# Substitutions in an antibody Fv against a DUF4286 family protein

The target was a DUF4286 family protein from a Bacteroidota bacterium, possibly a single domain of it. All structures and binding effects here came from computation, not experiment.

Target sequence: MRIYAVRVELEAEIAEAWQRWMVHTHIPEVLQTGYFRGHRFGEVVEPPPPAGYRTFLVLYEAASAESLQAYLEKEAPRLRAAYPPEFQGRFRAERWVWEMR

Starting Fv: VH: EVQLVESGGGLVQPGGSLRLSCAASGFTFSESVLTWVRQAPGKGLEWIGYIYGDDGIAYYASWAKSRSTISRDTSKNTVYLQMGSLRAEDMAVYYCARLDINRRFQMDAWGQGTTVTVSS VL: AIRMTQSPSSFSASTGDRVTITCQASESIKKGLSWYQQKPGKAPKLLIYYADDLQSGVPSRFSGSGSGTDFTLTISSLQPEDFATYYCAQFTVRPEPNYVFGGGTKVEIK

Structure prediction before any mutation:
Amino acid sequence: MRIYAVRVELEAEIAEAWQRWMVHTHIPEVLQTGYFRGHRFGEVVEPPPPAGYRTFLVLYEAASAESLQAYLEKEAPRLRAAYPPEFQGRFRAERWVWEMR
Amino acid sequence: EVQLVESGGGLVQPGGSLRLSCAASGFTFSESVLTWVRQAPGKGLEWIGYIYGDDGIAYYASWAKSRSTISRDTSKNTVYLQMGSLRAEDMAVYYCARLDINRRFQMDAWGQGTTVTVSS
Amino acid sequence: AIRMTQSPSSFSASTGDRVTITCQASESIKKGLSWYQQKPGKAPKLLIYYADDLQSGVPSRFSGSGSGTDFTLTISSLQPEDFATYYCAQFTVRPEPNYVFGGGTKVEIK
Repeated sequence: MRIYAVRVELEAEIAEAWQRWMVHTHIPEVLQTGYFRGHRFGEVVEPPPPAGYRTFLVLYEAASAESLQAYLEKEAPRLRAAYPPEFQGRFRAERWVWEMR
Repeated sequence: EVQLVESGGGLVQPGGSLRLSCAASGFTFSESVLTWVRQAPGKGLEWIGYIYGDDGIAYYASWAKSRSTISRDTSKNTVYLQMGSLRAEDMAVYYCARLDINRRFQMDAWGQGTTVTVSS
Repeated sequence: AIRMTQSPSSFSASTGDRVTITCQASESIKKGLSWYQQKPGKAPKLLIYYADDLQSGVPSRFSGSGSGTDFTLTISSLQPEDFATYYCAQFTVRPEPNYVFGGGTKVEIK
């Protein structure tokens, strides 16, 4: 099983609006592509973020490597382009793909 | 065991209001999304809206927005539906159901329903 | 908003029959379709999600198929307990969350 992990560090001023958008809009849209079977979403407590920032992690559970690859090719560009303009330039994202042991 | 129990149905006058409750047990309420669905006699299912258990933010069908409020009380693991300006077409069985976000918002657990009758 | 059209609205069948119910979305919902069963006086029960994934505890005689706009629910050999009304449903999050049921298909004993 593959995990698609996205770590987002963002300016504290946008964190509440971004978190609401993530939970109520973006995560549902990612899951509705059908390429993932579940997710976990939370705020990173340790290590603490730099002053003025908050850090979040979302983990998506892909059914297979093929499913994740299809998502990255077919859906991810559109979903990244749909990011609200009020967040642009105010966050950094890092991404990993884990193989569950 | 997952359970959803609706209550608060009964006879209501036209122009009146309803306040329904749905008591939830057998799952983590704050991690859940709960919904209201109704069914008029002899008719199909009609979605009303849903609420996130953790932050209490609710979303509604367009027809329901102007006269409905969905709320929750986390200390009681309960969601509420308030609806005003009732008409004959609001006569229905009102169901509470749990949405599974991870499986694209399908309703994987339902209550037994509570009946609202609107007299004329 | 996406509209869901079910057909037929009702029909009669015998135990042992193969039954097919269709659902059509007004625009593509990919595999974002669920099927529910409702018996008289009872709450609906989830049968199928993602168009073709069987919910836990649902008999294997139920199957779903389709993608895009056209979907089917099939009962391979109708049993006495399968006489019920069946609903398809879909959910969209944009522009605002909206959950839409089809009009239902009533399967009656012949």

The site comprised a helical stretch from R20 to T33, loop residues G34 and F36, strand residues R37 to H39, and helical residues E75, R78 and A82. Numbering is sequential along each chain, and residues without a heavy-chain or light-chain label are the target's. Each candidate was built from and compared with the baseline, the best design up to that point.

## 1. Heavy-chain Y52H

In CDR-H2, heavy-chain Y52 packed against V23 and H24 and hydrogen-bonded to the V23 backbone. With histidine there, the modelled interface deteriorated. The new ring packed on H24 and hydrogen-bonded to it but lost V23, probably because it was too short to span both.

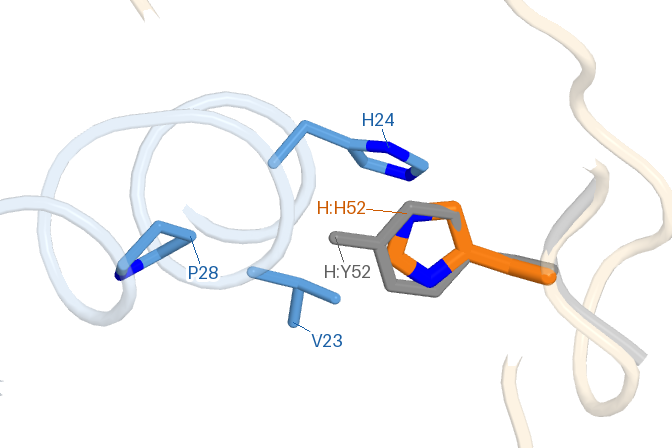
Heavy-chain Y52H near V23, H24 and P28, with the old side chain gray, the new one orange and target residues blue. The close-ups each come from a single predicted structure, whose polar contacts are dashed; the text counts only contacts that most of the models share.

## 2. Heavy-chain Y52P

Proline replaced the same tyrosine, which lay across V23 and H24. This candidate was predicted to bind far worse. No reliable pose emerged, so its contacts could not be read. Proline removes the aromatic surface and constrains the backbone, and either could have mattered.

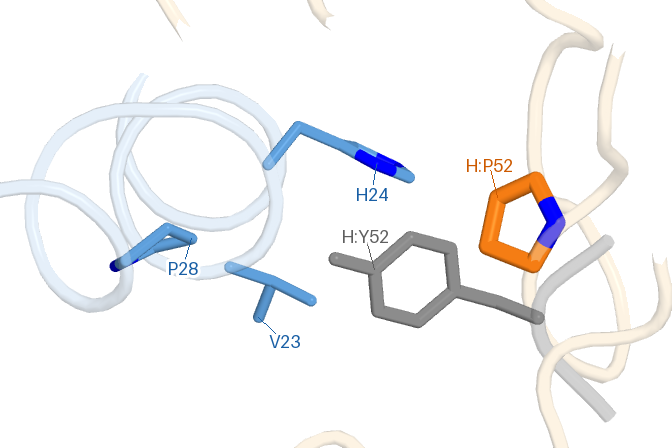
Heavy-chain Y52P with the target's V23, H24 and P28.

## 3. Heavy-chain Y59N and N102S

Heavy-chain Y59 (CDR-H2) packed on H24 and hydrogen-bonded to it, while heavy-chain N102 (CDR-H3) touched G38 and hydrogen-bonded to H39. The pair of substitutions was predicted to weaken binding.

The asparagine made no consistent contact, and the serine held H39 only backbone to backbone. Gains elsewhere, including a salt bridge from heavy-chain R103 to E61, apparently did not compensate. Neither substitution could be blamed alone.

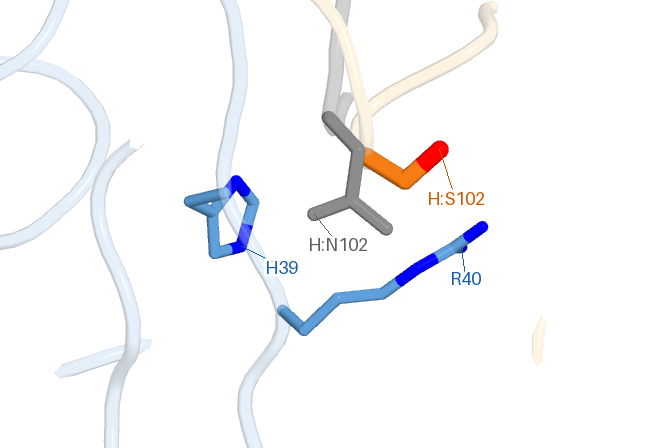
Heavy-chain N102S near H39 and R40, with the old binder overlaid on the new pose.

## 4. Light-chain P97H

Light-chain P97, in CDR-L3, had no consistent target contact. The modelled interface improved with histidine, and this candidate became the baseline.

The histidine packed on H24 and hydrogen-bonded to its backbone, which a proline side chain cannot do. Light-chain K31 also gained contacts with Q32 and G34. These additions seemingly outweighed the loss of the heavy-chain Y52 bond to V23 and of some heavy-chain N102 contacts.

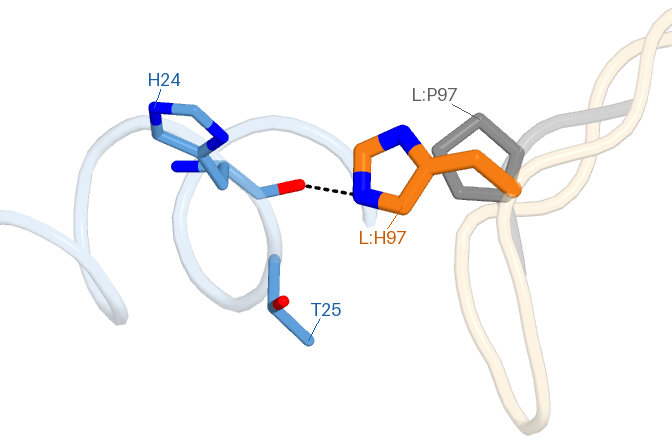
Light-chain P97H beside the target's H24 and T25.

## 5. Heavy-chain I57Y and light-chain K30H

Heavy-chain I57 (CDR-H2) rested on R20 and H24. Light-chain K30 (CDR-L1) touched T33 and formed a salt bridge with E75, close to the like-charged R78. Together, the substitutions were predicted to impair binding severely.

The tyrosine kept the isoleucine's partners, while the histidine exchanged the salt bridge for a hydrogen bond to R78. Heavy-chain D55 lost its bond to H24, and light-chain K31 lost Q32 and G34. The missing charge pair was a plausible cause, though it was not isolated.

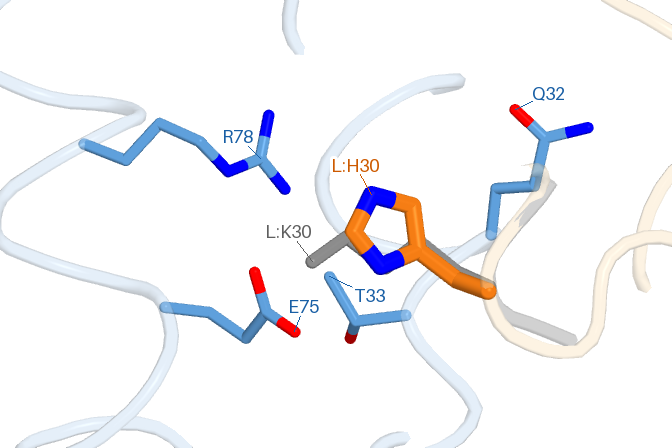
Light-chain K30H among Q32, T33, E75 and R78.

## 6. Heavy-chain R103N and light-chain Y50I

Heavy-chain R103 (CDR-H3) only grazed L31, R37 and G38, and light-chain Y50 (CDR-L2) packed on L31. The candidate was predicted to bind better, so both substitutions were carried forward.

The asparagine remained peripheral, and the isoleucine packed on G34. Removing a positive charge near R37 may have helped, as may a more compact side chain by the loop, but their contributions could not be separated.

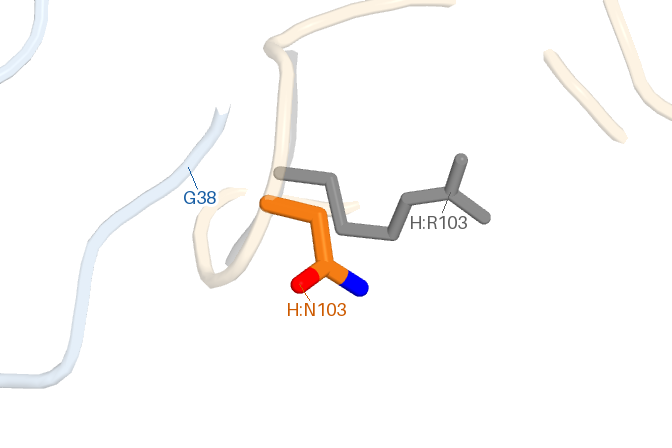
Heavy-chain R103N next to the target's G38.

## 7. Heavy-chain D100N

Heavy-chain D100, in CDR-H3, did not consistently touch the target. Predicted binding was essentially unchanged by the substitution, and the baseline stayed. The asparagine made no lasting contact either, suggesting that this charge mattered little to the interface.

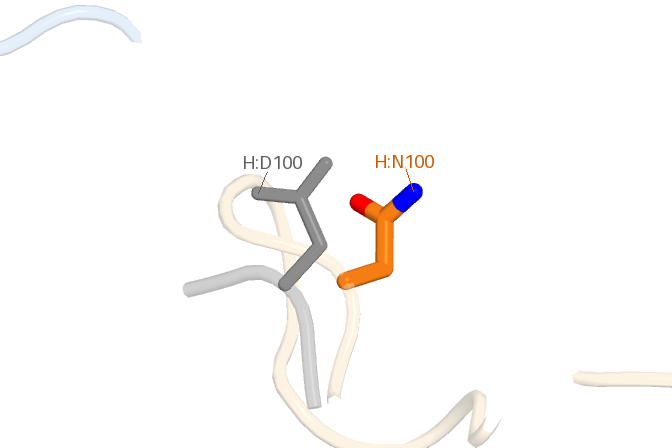
Heavy-chain D100N, with no target residue near enough to draw.

## 8. Heavy-chain N102Y

By now, heavy-chain N102 hydrogen-bonded to H39 through its own backbone. Tyrosine was predicted to destabilize the complex. It packed on H39, but the hydrogen bond disappeared, perhaps because the bulky ring shifted the loop away from the strand.

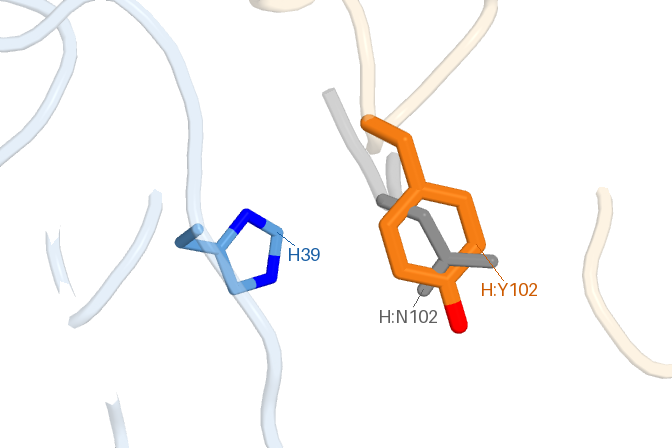
Heavy-chain N102Y beside the target's H39.

## 9. Light-chain F91L

In CDR-L3, light-chain F91 packed on Q32 and hydrogen-bonded to it through its own backbone. Leucine was predicted to strengthen binding and joined the baseline.

The backbone bond survived, although packing on Q32 was lost, as was that of light-chain I50 on G34. Heavy-chain R104 gained packing on L31, so the smaller side chain may have let CDR-H3 settle against the helix.

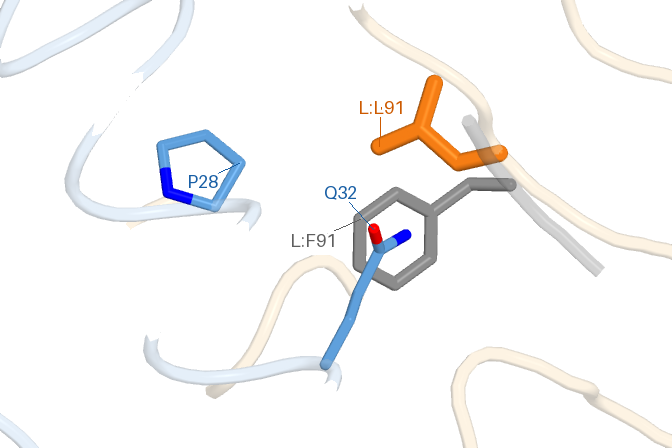
Light-chain F91L near the target's P28 and Q32.

## 10. Light-chain R94L

Light-chain R94, also in CDR-L3, lay against E29 and formed a salt bridge with it. The leucine candidate was predicted to bind worse. It packed on T25 and E29, but nonpolar contact was probably a poor exchange for pairing with the glutamate's charge.

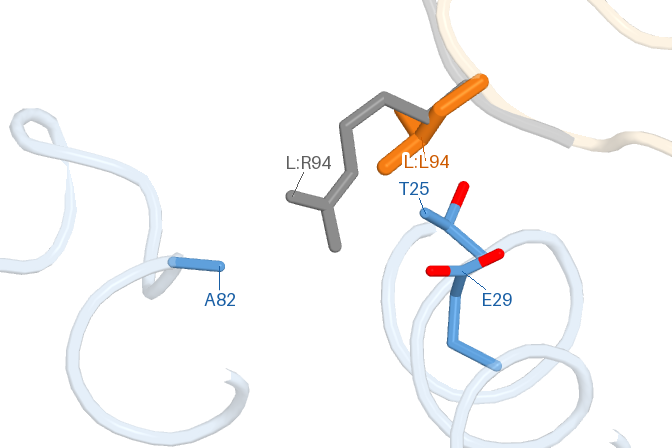
Light-chain R94L with the target's T25, E29 and A82.

## 11. Light-chain I50V

Light-chain I50 now merely brushed L31, Q32 and G34. Shortening it to valine was predicted to impair binding. Valine still skimmed L31 and G34 but no longer reached Q32. Such faint contacts did not clearly explain the result.

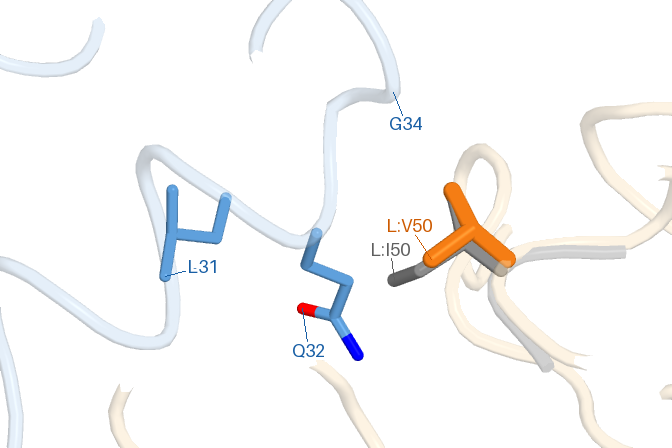
Light-chain I50V near L31, Q32 and G34.

## 12. Heavy-chain Y52S

Heavy-chain Y52 still packed on V23 and H24, though without its original hydrogen bond. On substitution with serine, the modelled interface deteriorated sharply.

Serine scarcely reached H24. Heavy-chain Y59 also lost its bond to H24, and heavy-chain R104 its packing on L31 and R37. The large ring therefore seemed to support the wider interface as well as covering the helix.

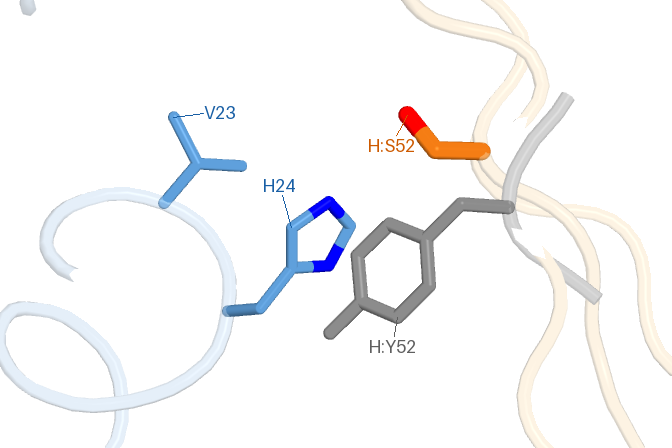
Heavy-chain Y52S facing the target's V23 and H24.

## 13. Light-chain L91Y and H97T

Light-chain L91 made a backbone hydrogen bond to Q32, while light-chain H97 packed on H24 and bonded to its backbone. Changing both was predicted to weaken binding greatly.

The tyrosine only grazed P28 and Q32, and the threonine had no consistent contact. Too much bulk at the first position and too little reach at the second could each have contributed.

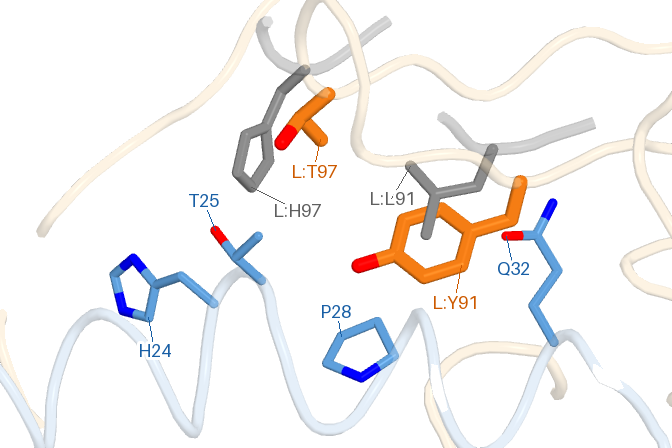
Light-chain L91Y and H97T with H24, T25, P28 and Q32.

## 14. Heavy-chain Y59V

Heavy-chain Y59 offered H24 both packing and a hydrogen bond. Valine was predicted to destabilize the complex substantially.

Like the earlier asparagine, it made no lasting target contact, and heavy-chain R104 lost its packing on L31 and R37. The position apparently needed tyrosine's reach, and new contacts elsewhere with H39 and T25 did not make up for it.

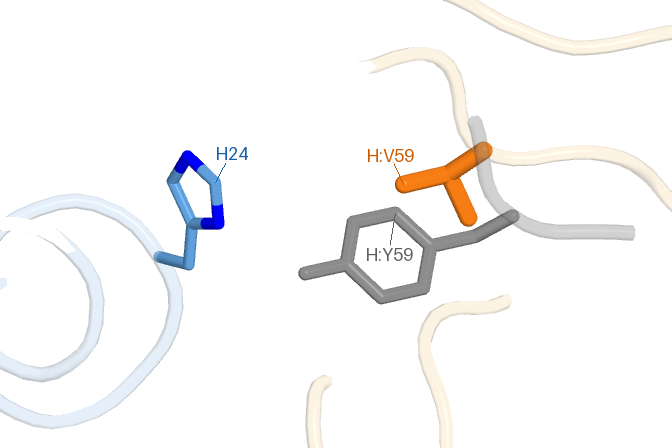
Heavy-chain Y59V opposite the target's H24.

## 15. Light-chain G32K

Light-chain G32, in CDR-L1, was only marginally in contact with the target's Q32. With lysine there, the Fv was predicted to bind much worse.

The lysine packed on Q32, but heavy-chain R104 lost its contacts with L31 and R37, and light-chain R94 came near the like-charged R78. A long, charged side chain probably crowded a spot that glycine had left open.

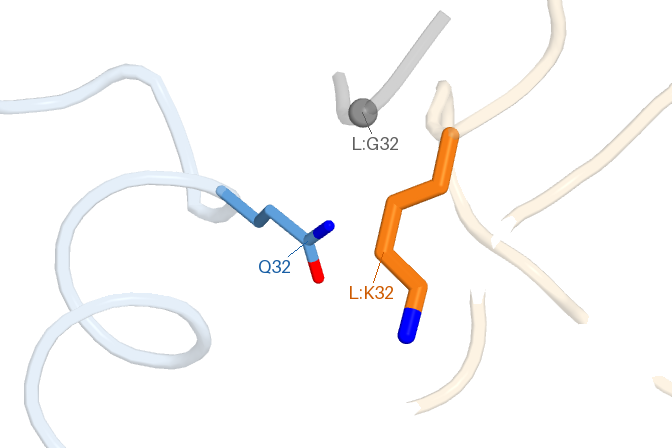
Light-chain G32K against the target's Q32.

## 16. Light-chain L91F and H97P

These substitutions restored the starting residues in place of light-chain L91, bonded to Q32, and light-chain H97, which engaged H24. The modelled interface deteriorated markedly.

Phenylalanine kept the backbone bond to Q32, but proline failed to hold H24. Both changes likely contributed, since the opposite substitutions had each been predicted to help separately.

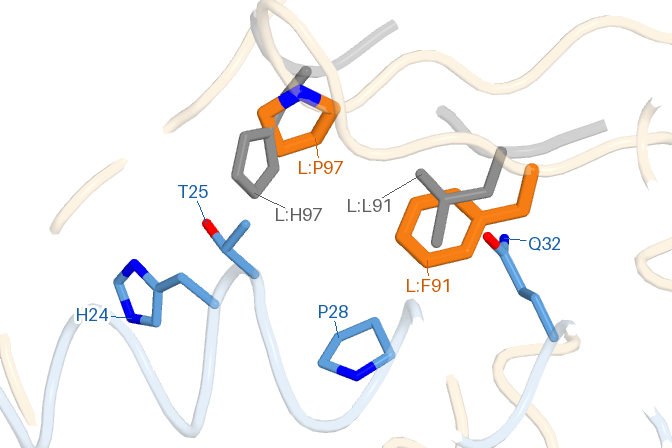
Light-chain L91F and H97P near H24, T25, P28 and Q32.

## 17. Heavy-chain Y52N and R104L

Heavy-chain Y52 covered V23 and H24. Heavy-chain R104 (CDR-H3) packed on L31 and R37 and hydrogen-bonded to the R37 backbone. This combination was predicted to bind far worse.

The asparagine hydrogen-bonded to H24 without packing, and the leucine lay on P28, L31 and Q32, away from R37. Heavy-chain Y50 and F105 gained contact with H24, but heavy-chain D55 lost both R20 and H24. Since every earlier replacement of heavy-chain Y52 had been unfavorable, the leucine's share was unclear.

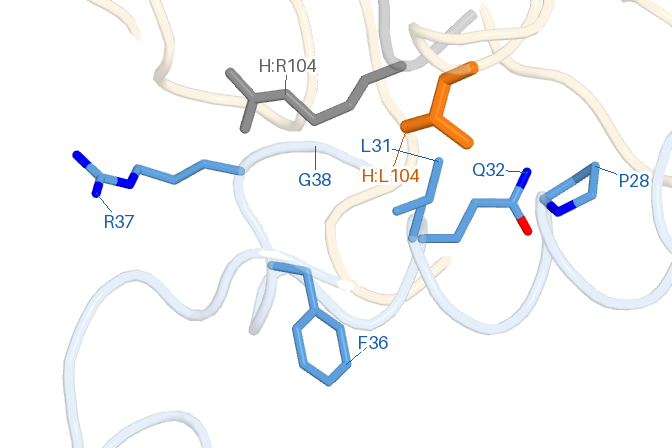
Heavy-chain R104L among P28, L31, Q32, F36, R37 and G38.

## The final design and what this target wants

Candidate 9 was the best overall, carrying heavy-chain R103N and light-chain Y50I, F91L and P97H. It was predicted to bind far better than the starting Fv, with a confidently modelled interface.

Final Fv: VH: EVQLVESGGGLVQPGGSLRLSCAASGFTFSESVLTWVRQAPGKGLEWIGYIYGDDGIAYYASWAKSRSTISRDTSKNTVYLQMGSLRAEDMAVYYCARLDINNRFQMDAWGQGTTVTVSS VL: AIRMTQSPSSFSASTGDRVTITCQASESIKKGLSWYQQKPGKAPKLLIYIADDLQSGVPSRFSGSGSGTDFTLTISSLQPEDFATYYCAQLTVRPEHNYVFGGGTKVEIK

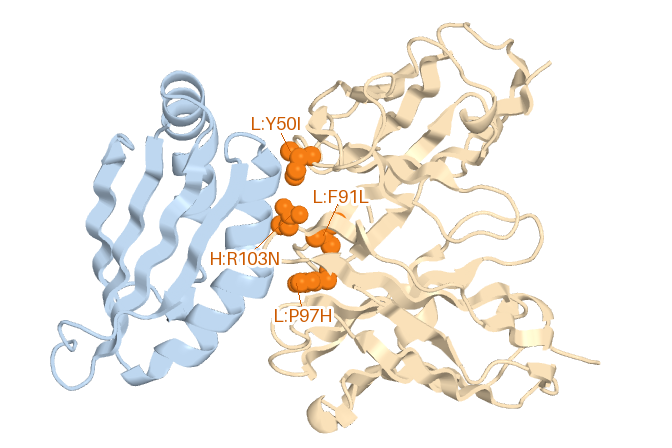
The final complex, with the target pale blue, the binder pale orange and side chains differing from the start as orange spheres.

The predictions favored surrounding H24 with rings: tyrosines at heavy-chain 52 and 59, and a histidine at light-chain 97 that also bonded to the target's backbone. Heavy-chain D55 and I57 completed that patch and reached R20. Further along, heavy-chain F105 and light-chain V93 covered P28, while heavy-chain R104 spanned L31 and R37.

The models also favored a positive charge at light-chain 94 for E29 and, less certainly, at light-chain 30 for E75. Around Q32, they preferred leucine to phenylalanine at light-chain 91, glycine to lysine at light-chain 32, and isoleucine to valine at light-chain 50.

They disfavored shrinking the rings around H24, adding bulk near Q32 or H39, and giving up a salt bridge for nonpolar packing. A new local contact was seldom enough when established contacts elsewhere were lost.